How can a binder grip a surface that is mostly charged and polar? This largely helical site on muconolactone Delta-isomerase offers acidic side chains, a few basic ones, and some leucine and proline. Covering polar groups strips away their water, a cost that new interactions must repay.

Target sequence: MLFHVKMIVKLPVDMDPGKAFKLKADEKELAQGLMREGKWRRLWRIAGQYANYSVFDVASVQELHDTLMQLPLFPYMEIEVNPLCRHPSSIREDDSWSNLKKAGVRRPINPRHHNYKTRPEP

Starting nanobody: EVQLVESGGGVVQPGGSLRLSCAASGFIFSNFIMSWVRQAPGKGPEWVSRIFNSGEQKYYADSVKGRFTISRDNSKNTLYLQMNSLRPEDTALYYCARWTADISLLTSSSQGTLVTVSS

The two are predicted to dock like this:
Amino acid sequence: MLFHVKMIVKLPVDMDPGKAFKLKADEKELAQGLMREGKWRRLWRIAGQYANYSVFDVASVQELHDTLMQLPLFPYMEIEVNPLCRHPSSIREDDSWSNLKKAGVRRPINPRHHNYKTRPEP
Amino acid sequence: EVQLVESGGGVVQPGGSLRLSCAASGFIFSNFIMSWVRQAPGKGPEWVSRIFNSGEQKYYADSVKGRFTISRDNSKNTLYLQMNSLRPEDTALYYCARWTADISLLTSSSQGTLVTVSS
């Protein structure tokens, strides 16, 4: 199932800089790991904000929730979730989710040249 | 109720091996990044290893890298730690945990299994 997720990060203005640095470093490591797992498919910085637009590819709403709550920055996030389906006008193969996993076989998502090179900053 | 039950600890000589197991229940095991943590006598808790959902991505503390191997079996809700070339400084109480940035949550989730490395 595909989910569009908007994450706005609001750190306290007086947070210890060392703590903030560690939270951001831990978040980056977790996010990159989830991208390698194929669960965090898309990530873009919202220009001018500590915020992102993301696309998750997970099995259920419960998996999405469990995944988001593991993020180190989760306590400081405002999160908006929109479930997605394939648009009938789409011609892109990578607009599809991994729904062919139903018989215990997961079809790999085959991203085009640019997706895996984008590095998130929470 | 989340339950994590560790086993496989014991007394072993330096250079020996042990395999720890962690049986998980009360949550969807495959949705979580899992970790091993240890606490030596008189020390704070130390992250040992971390494994992502599929079991393919594995991370280790520098002190154990090359000697310890984390693994998981999602069909059995079980986490493992293979410990080889054990040293006296590996002596600790070992816990399995769901990954969290807040290490204080680890003390409420399990009893641990004791590993003693001595000649």

All structures and effects on binding here come from computation rather than experiment. Residues are numbered sequentially along each chain, without an antibody numbering scheme. Each mutant is compared with the parent, the best design so far.

## Mutant 1

What does F52Q, in the binder's CDR2 loop, do?

Prediction: Computed binding goes down sharply. Binder Phe52 lies against target Leu30, Gly33 and Glu37, while the glutamine version cannot be placed reliably. A flat ring probably suits the helix surface that glycine leaves open.

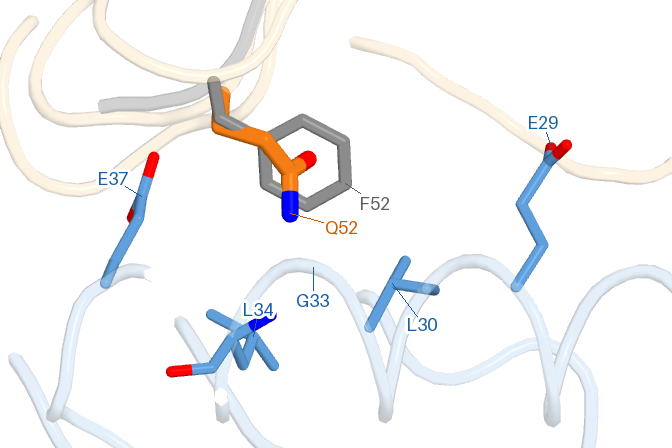
F52Q near target Leu30, Gly33 and Glu37, with the old side chain gray, the new one orange and target residues blue. Here and below, any dashes link polar atoms that lie close in one sampled model; some don't hold up in repeat predictions, and the text doesn't count them.

## Mutant 2

How does N31H/N53Y, adding rings to CDR1 and CDR2, fare?

Prediction: It is expected to be a weaker binder. Binder His31 keeps the hydrogen bonds to target Asp66 and Gln70 and reaches Gln62. Binder Tyr53 touches target Leu34 and Glu37 as well as Lys39. Wider contact brings no benefit, though neither swap can be blamed alone.

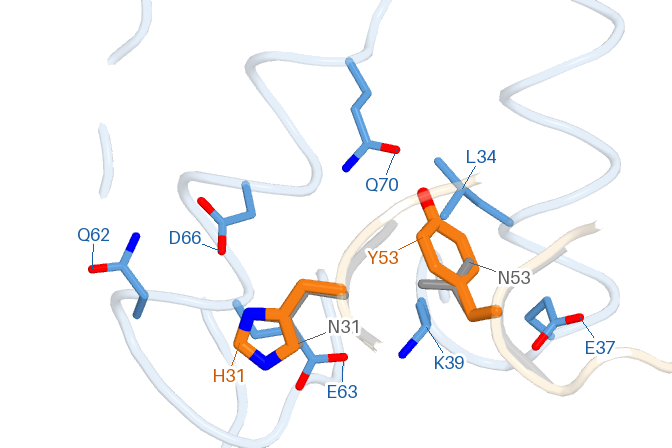
N31H/N53Y with target Leu34, Glu37, Lys39 and Asp66.

## Mutant 3

What about neighbouring tyrosines, F52Y/N53Y?

Prediction: Predicted binding is much weaker. Binder Tyr52 keeps phenylalanine's partners, and Tyr53 again meets target Leu34, Glu37 and Lys39. The contacts don't explain the drop, although burying unpaired hydroxyls could be costly.

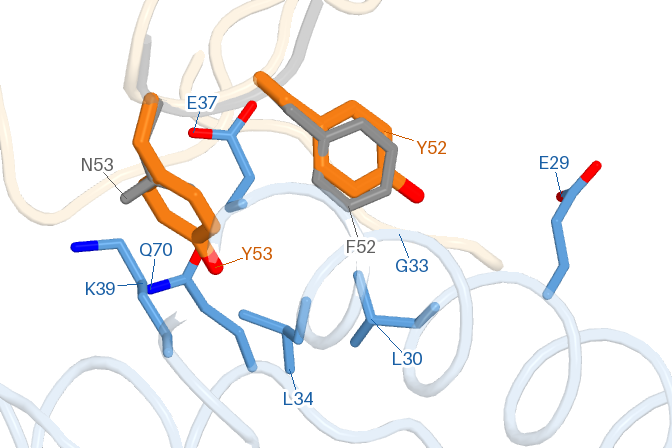
F52Y/N53Y beside target Leu30, Leu34, Glu37 and Lys39.

## Mutant 4

How does CDR1 respond to N31L/F32P?

Prediction: The predicted effect is strongly negative, and no dependable binding arrangement emerges. In the parent, Asn31 hydrogen-bonds to target Asp66, and Phe32 rests on target Asp66 and Gln70. Leucine's side chain cannot form that bond, and proline may distort the loop.

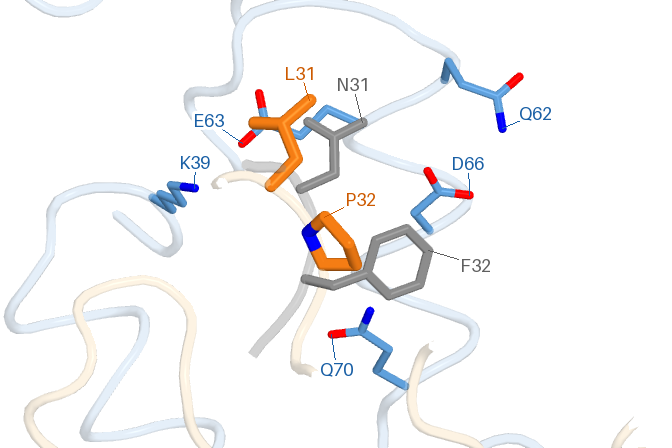
N31L/F32P near target Glu63, Asp66 and Gln70.

## Mutant 5

Where does F52Y/N53T leave the design?

Prediction: It comes out behind in the prediction. Binder Thr53 gains hydrogen bonds to target Glu37 and Lys39, while binder Gln57 loses its bond to that glutamate. Tyr52 keeps the old ring's contacts. The setback is smaller than with F52Y/N53Y, suggesting that a compact polar residue suits position 53 better than tyrosine here.

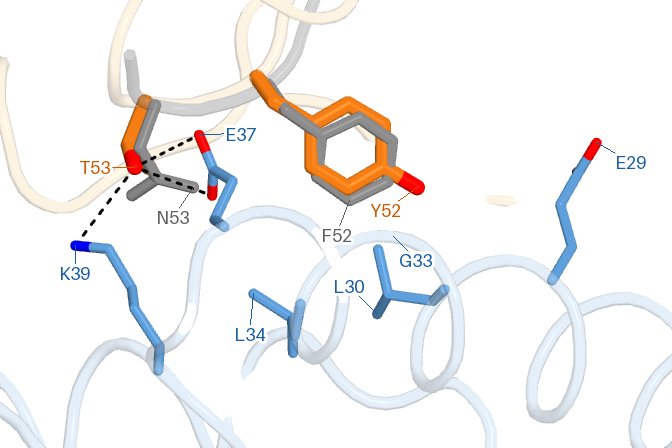
F52Y/N53T with target Leu30, Gly33, Glu37 and Lys39.

## Mutant 6

What follows from I33R/R50K, which adds positive charge at the end of CDR1 and shortens a basic residue at the start of CDR2?

Prediction: Computed binding falls steeply. Binder Arg33 gains a salt bridge to target Asp26, and binder Lys50 preserves the one to target Glu29. However, the nanobody shifts, and its Phe52 and Asn53 lose touch with target Glu37 and Lys39, respectively. The displacement may cost more than the new bridge returns.

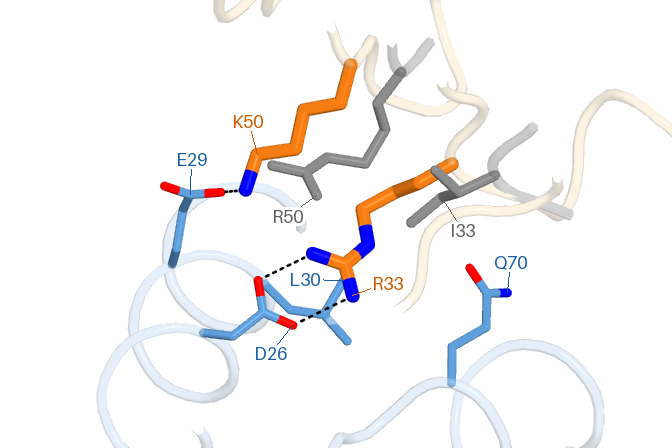
I33R/R50K facing target Asp26, Glu29 and Leu30.

## Mutant 7

What happens with threonine in both CDR1 and CDR2, N31T/Q57T?

Prediction: A much weaker binder is expected. Binder Thr31 retains asparagine's contacts. Thr57 bonds to target Glu37 but gives up glutamine's hold on target Gly33 and Arg36, and binder Asn53 leaves target Lys39. Shorter reach at position 57 is a plausible cause, though it is not isolated.

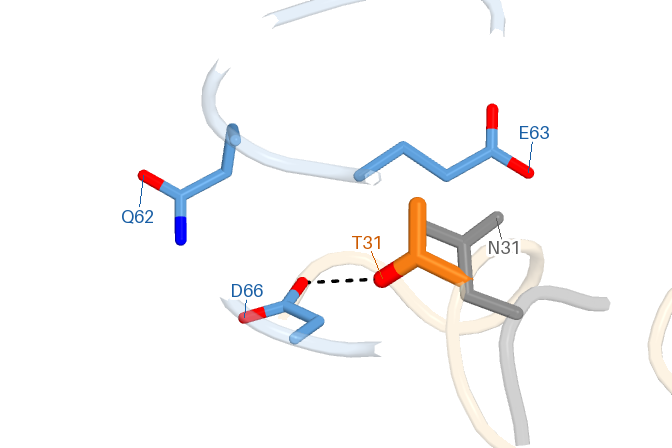
N31T beside target Gln62, Glu63 and Asp66.

## Mutant 8

Does it matter if F32S/Q57Y removes one ring and adds another?

Prediction: This mutant comes out far behind in the prediction, with no trustworthy placement. Serine probably cannot cover target Asp66 and Gln70 as binder Phe32 does. Tyrosine may also fit poorly where binder Gln57 bonds to the backbone of target Gly33.

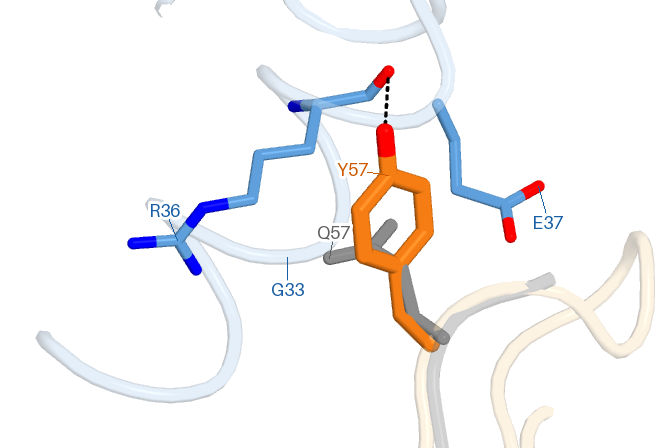
Q57Y near target Gly33, Arg36 and Glu37.

## Mutant 9

What does one extra hydroxyl, F32Y, do?

Prediction: Computed binding is about unchanged, and the parent stays. Binder Tyr32 still rests on target Asp66 and Gln70 and adds a hydrogen bond to the aspartate. That bond may only repay the cost of displacing water.

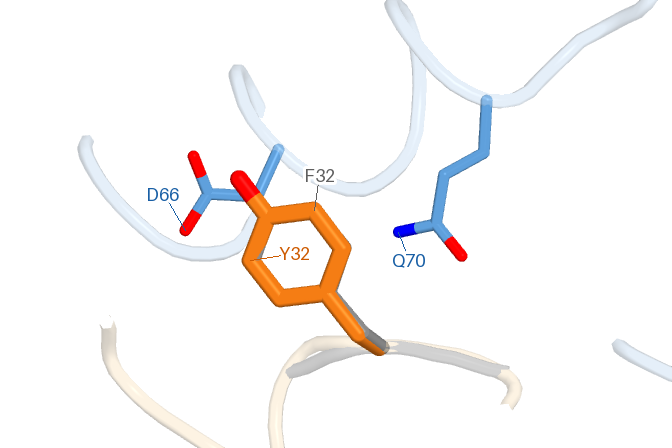
F32Y with target Asp66 and Gln70.

## Mutant 10

How does CDR2 take the smaller residues of R50K/N53G?

Prediction: The predicted effect is roughly neutral, and neither swap is kept. Binder Lys50 maintains the salt bridge to target Glu29, while binder Gly53 leaves target Lys39 and only grazes Glu37. Binder Gln57 loses hydrogen bonds, perhaps offset by Tyr59 settling against target Glu29.

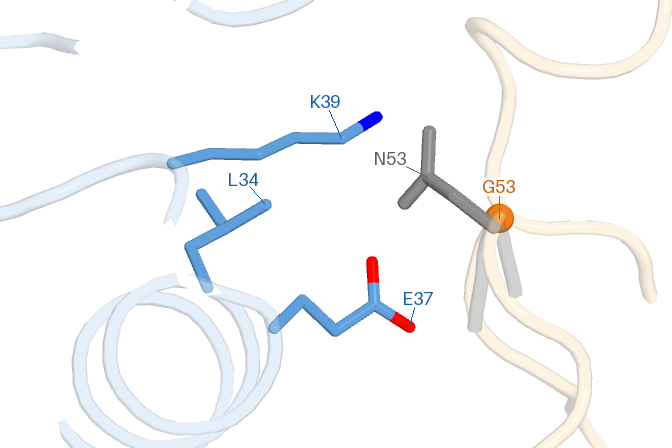
N53G near target Leu34, Glu37 and Lys39.

## Mutant 11

What if N53Q lengthens the amide side chain by one carbon?

Prediction: Predicted binding is stronger, making this the new parent. Binder Gln53 touches target Lys39 as asparagine did, and binder Gln57 now also leans on target Glu37. The extra length may let the loop settle more comfortably.

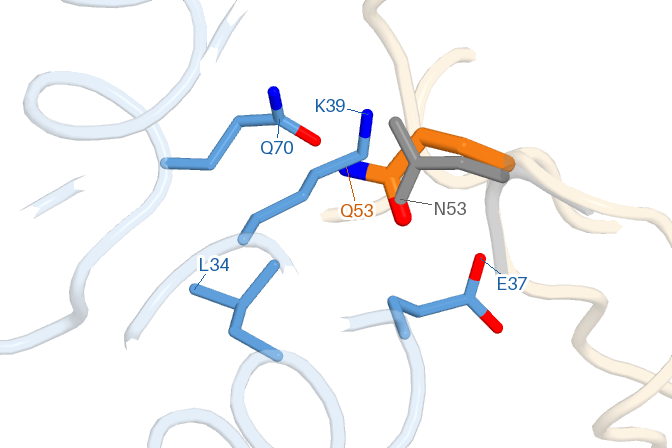
N53Q beside target Leu34, Glu37 and Lys39.

## Mutant 12

What comes of Q53H/Y59K, at the tip and flank of CDR2?

Prediction: Computed binding goes up, and both swaps carry forward. Binder His53 keeps contact with target Lys39 and adds hydrogen bonds to target Glu37. Whereas binder Tyr59 only brushed target Arg36, Lys59 forms a salt bridge with target Glu29.

Elsewhere, a backbone hydrogen bond to target Gln70 passes from binder Asn31 to Trp99, and binder Gln57 releases target Glu37. Pairing both glutamates probably helps, but the credit cannot be divided between the swaps.

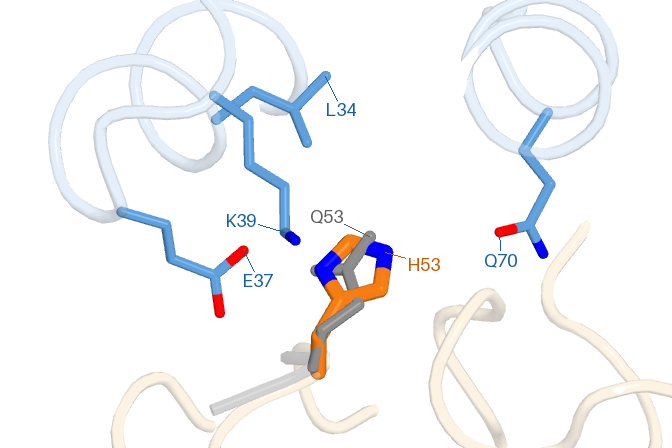
Q53H with target Leu34, Glu37 and Lys39.

## Mutant 13

How does H53F/T100S, spanning CDR2 and CDR3, compare?

Prediction: The predicted effect is negative. Binder Phe53 touches target Leu34, Glu37 and Lys39 but lacks histidine's hydrogen bonds to the glutamate. Binder position 100 makes no lasting target contact with either side chain.

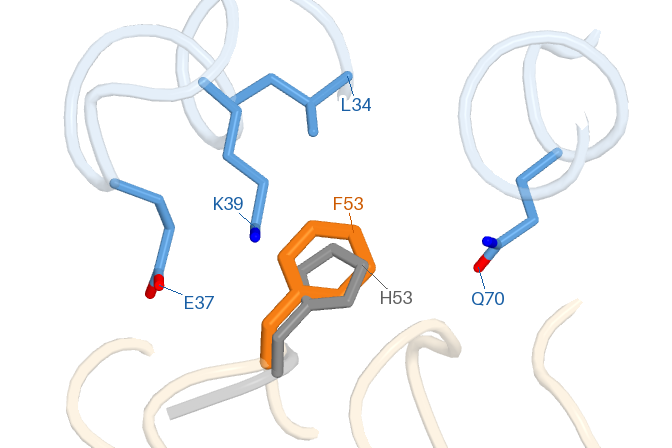
H53F near target Leu34, Glu37 and Lys39.

## Mutant 14

And what does H53F do alone?

Prediction: Predicted binding is again weaker, so the loss does not require T100S. The same bonds to target Glu37 disappear, as does binder Trp99's backbone bond to target Gln70. Histidine's polar ring appears to offer something that a hydrocarbon ring cannot.

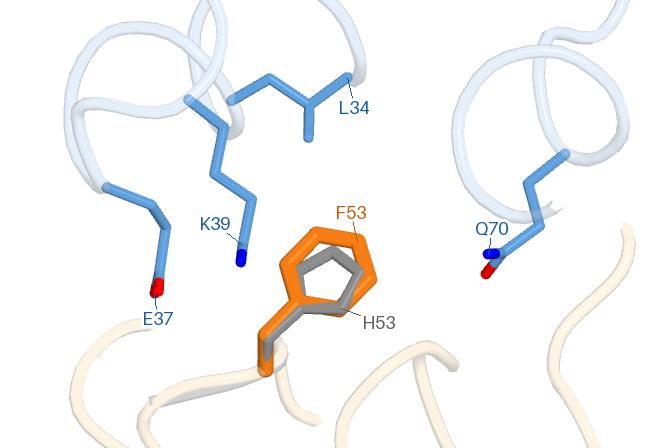
H53F by target Glu37 and Lys39, with the old binder laid onto the new pose.

## Mutant 15

What is the effect of W99S in CDR3?

Prediction: Computed binding drops a long way. Binder Trp99 spans target Leu30 and Pro72 and makes a backbone hydrogen bond to Gln70, whereas serine finds no stable partner. Binder Lys59 also loses its salt bridge and sits near the like-charged target Arg36. The large ring probably anchors the wider interface.

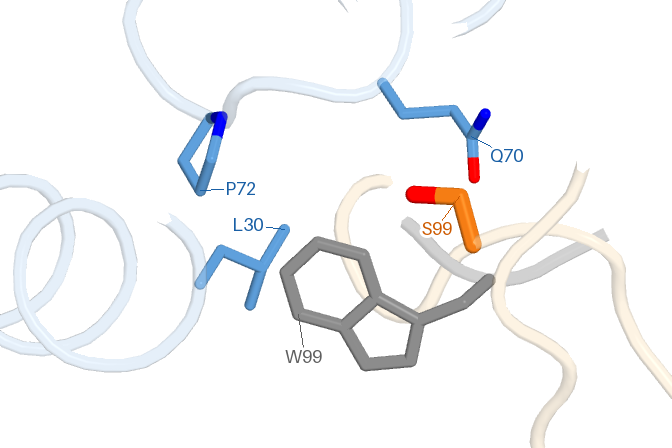
W99S with target Leu30, Gln70 and Pro72.

## Mutant 16

What results when F32K/F52V puts a charge in CDR1 and a branched side chain in CDR2?

Prediction: The mutant is expected to bind far more weakly, and its placement is uncertain. The parent's Phe32 covers target Asp66 and Gln70, and its Phe52 covers target Leu30, Gly33, Leu34 and Glu37. Losing either broad surface could be responsible.

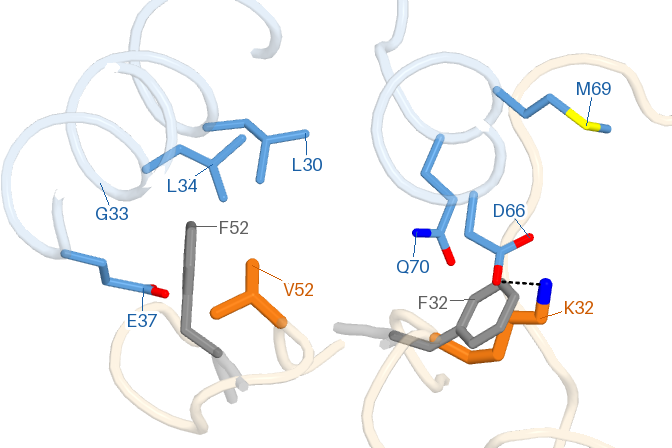
F32K/F52V near target Leu30, Gly33, Asp66 and Gln70.

## What this target wants

The best design is mutant 12, which differs from the start by N53H/Y59K. Its predicted binding is much stronger than the starting nanobody's, and its interface is modelled with confidence.

Final sequence: EVQLVESGGGVVQPGGSLRLSCAASGFIFSNFIMSWVRQAPGKGPEWVSRIFHSGEQKKYADSVKGRFTISRDNSKNTLYLQMNSLRPEDTALYYCARWTADISLLTSSSQGTLVTVSS

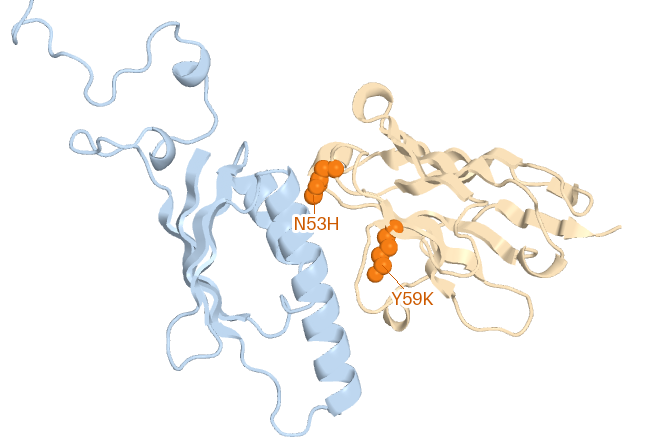
The final complex, with the target pale blue, the binder pale orange and the N53H/Y59K side chains as orange spheres.

The predictions favor aromatic anchors around target Leu30: binder Phe52 over target Gly33, and binder Trp99 reaching target Pro72. Binder position 32 accepts either phenylalanine or tyrosine against target Asp66 and Gln70.

Around these rings, they favor polar partners for the acids. Binder His53 bonds to target Glu37, and binder Arg50 and Lys59 pair with target Glu29. The binder's Asn31, Ile33 and Gln57 also seem worth keeping, although they change only in paired swaps.

The predictions argue against replacing the anchors with small or polar side chains, putting phenylalanine or tyrosine at position 53, or gaining a salt bridge at the price of shifting the rest of the interface.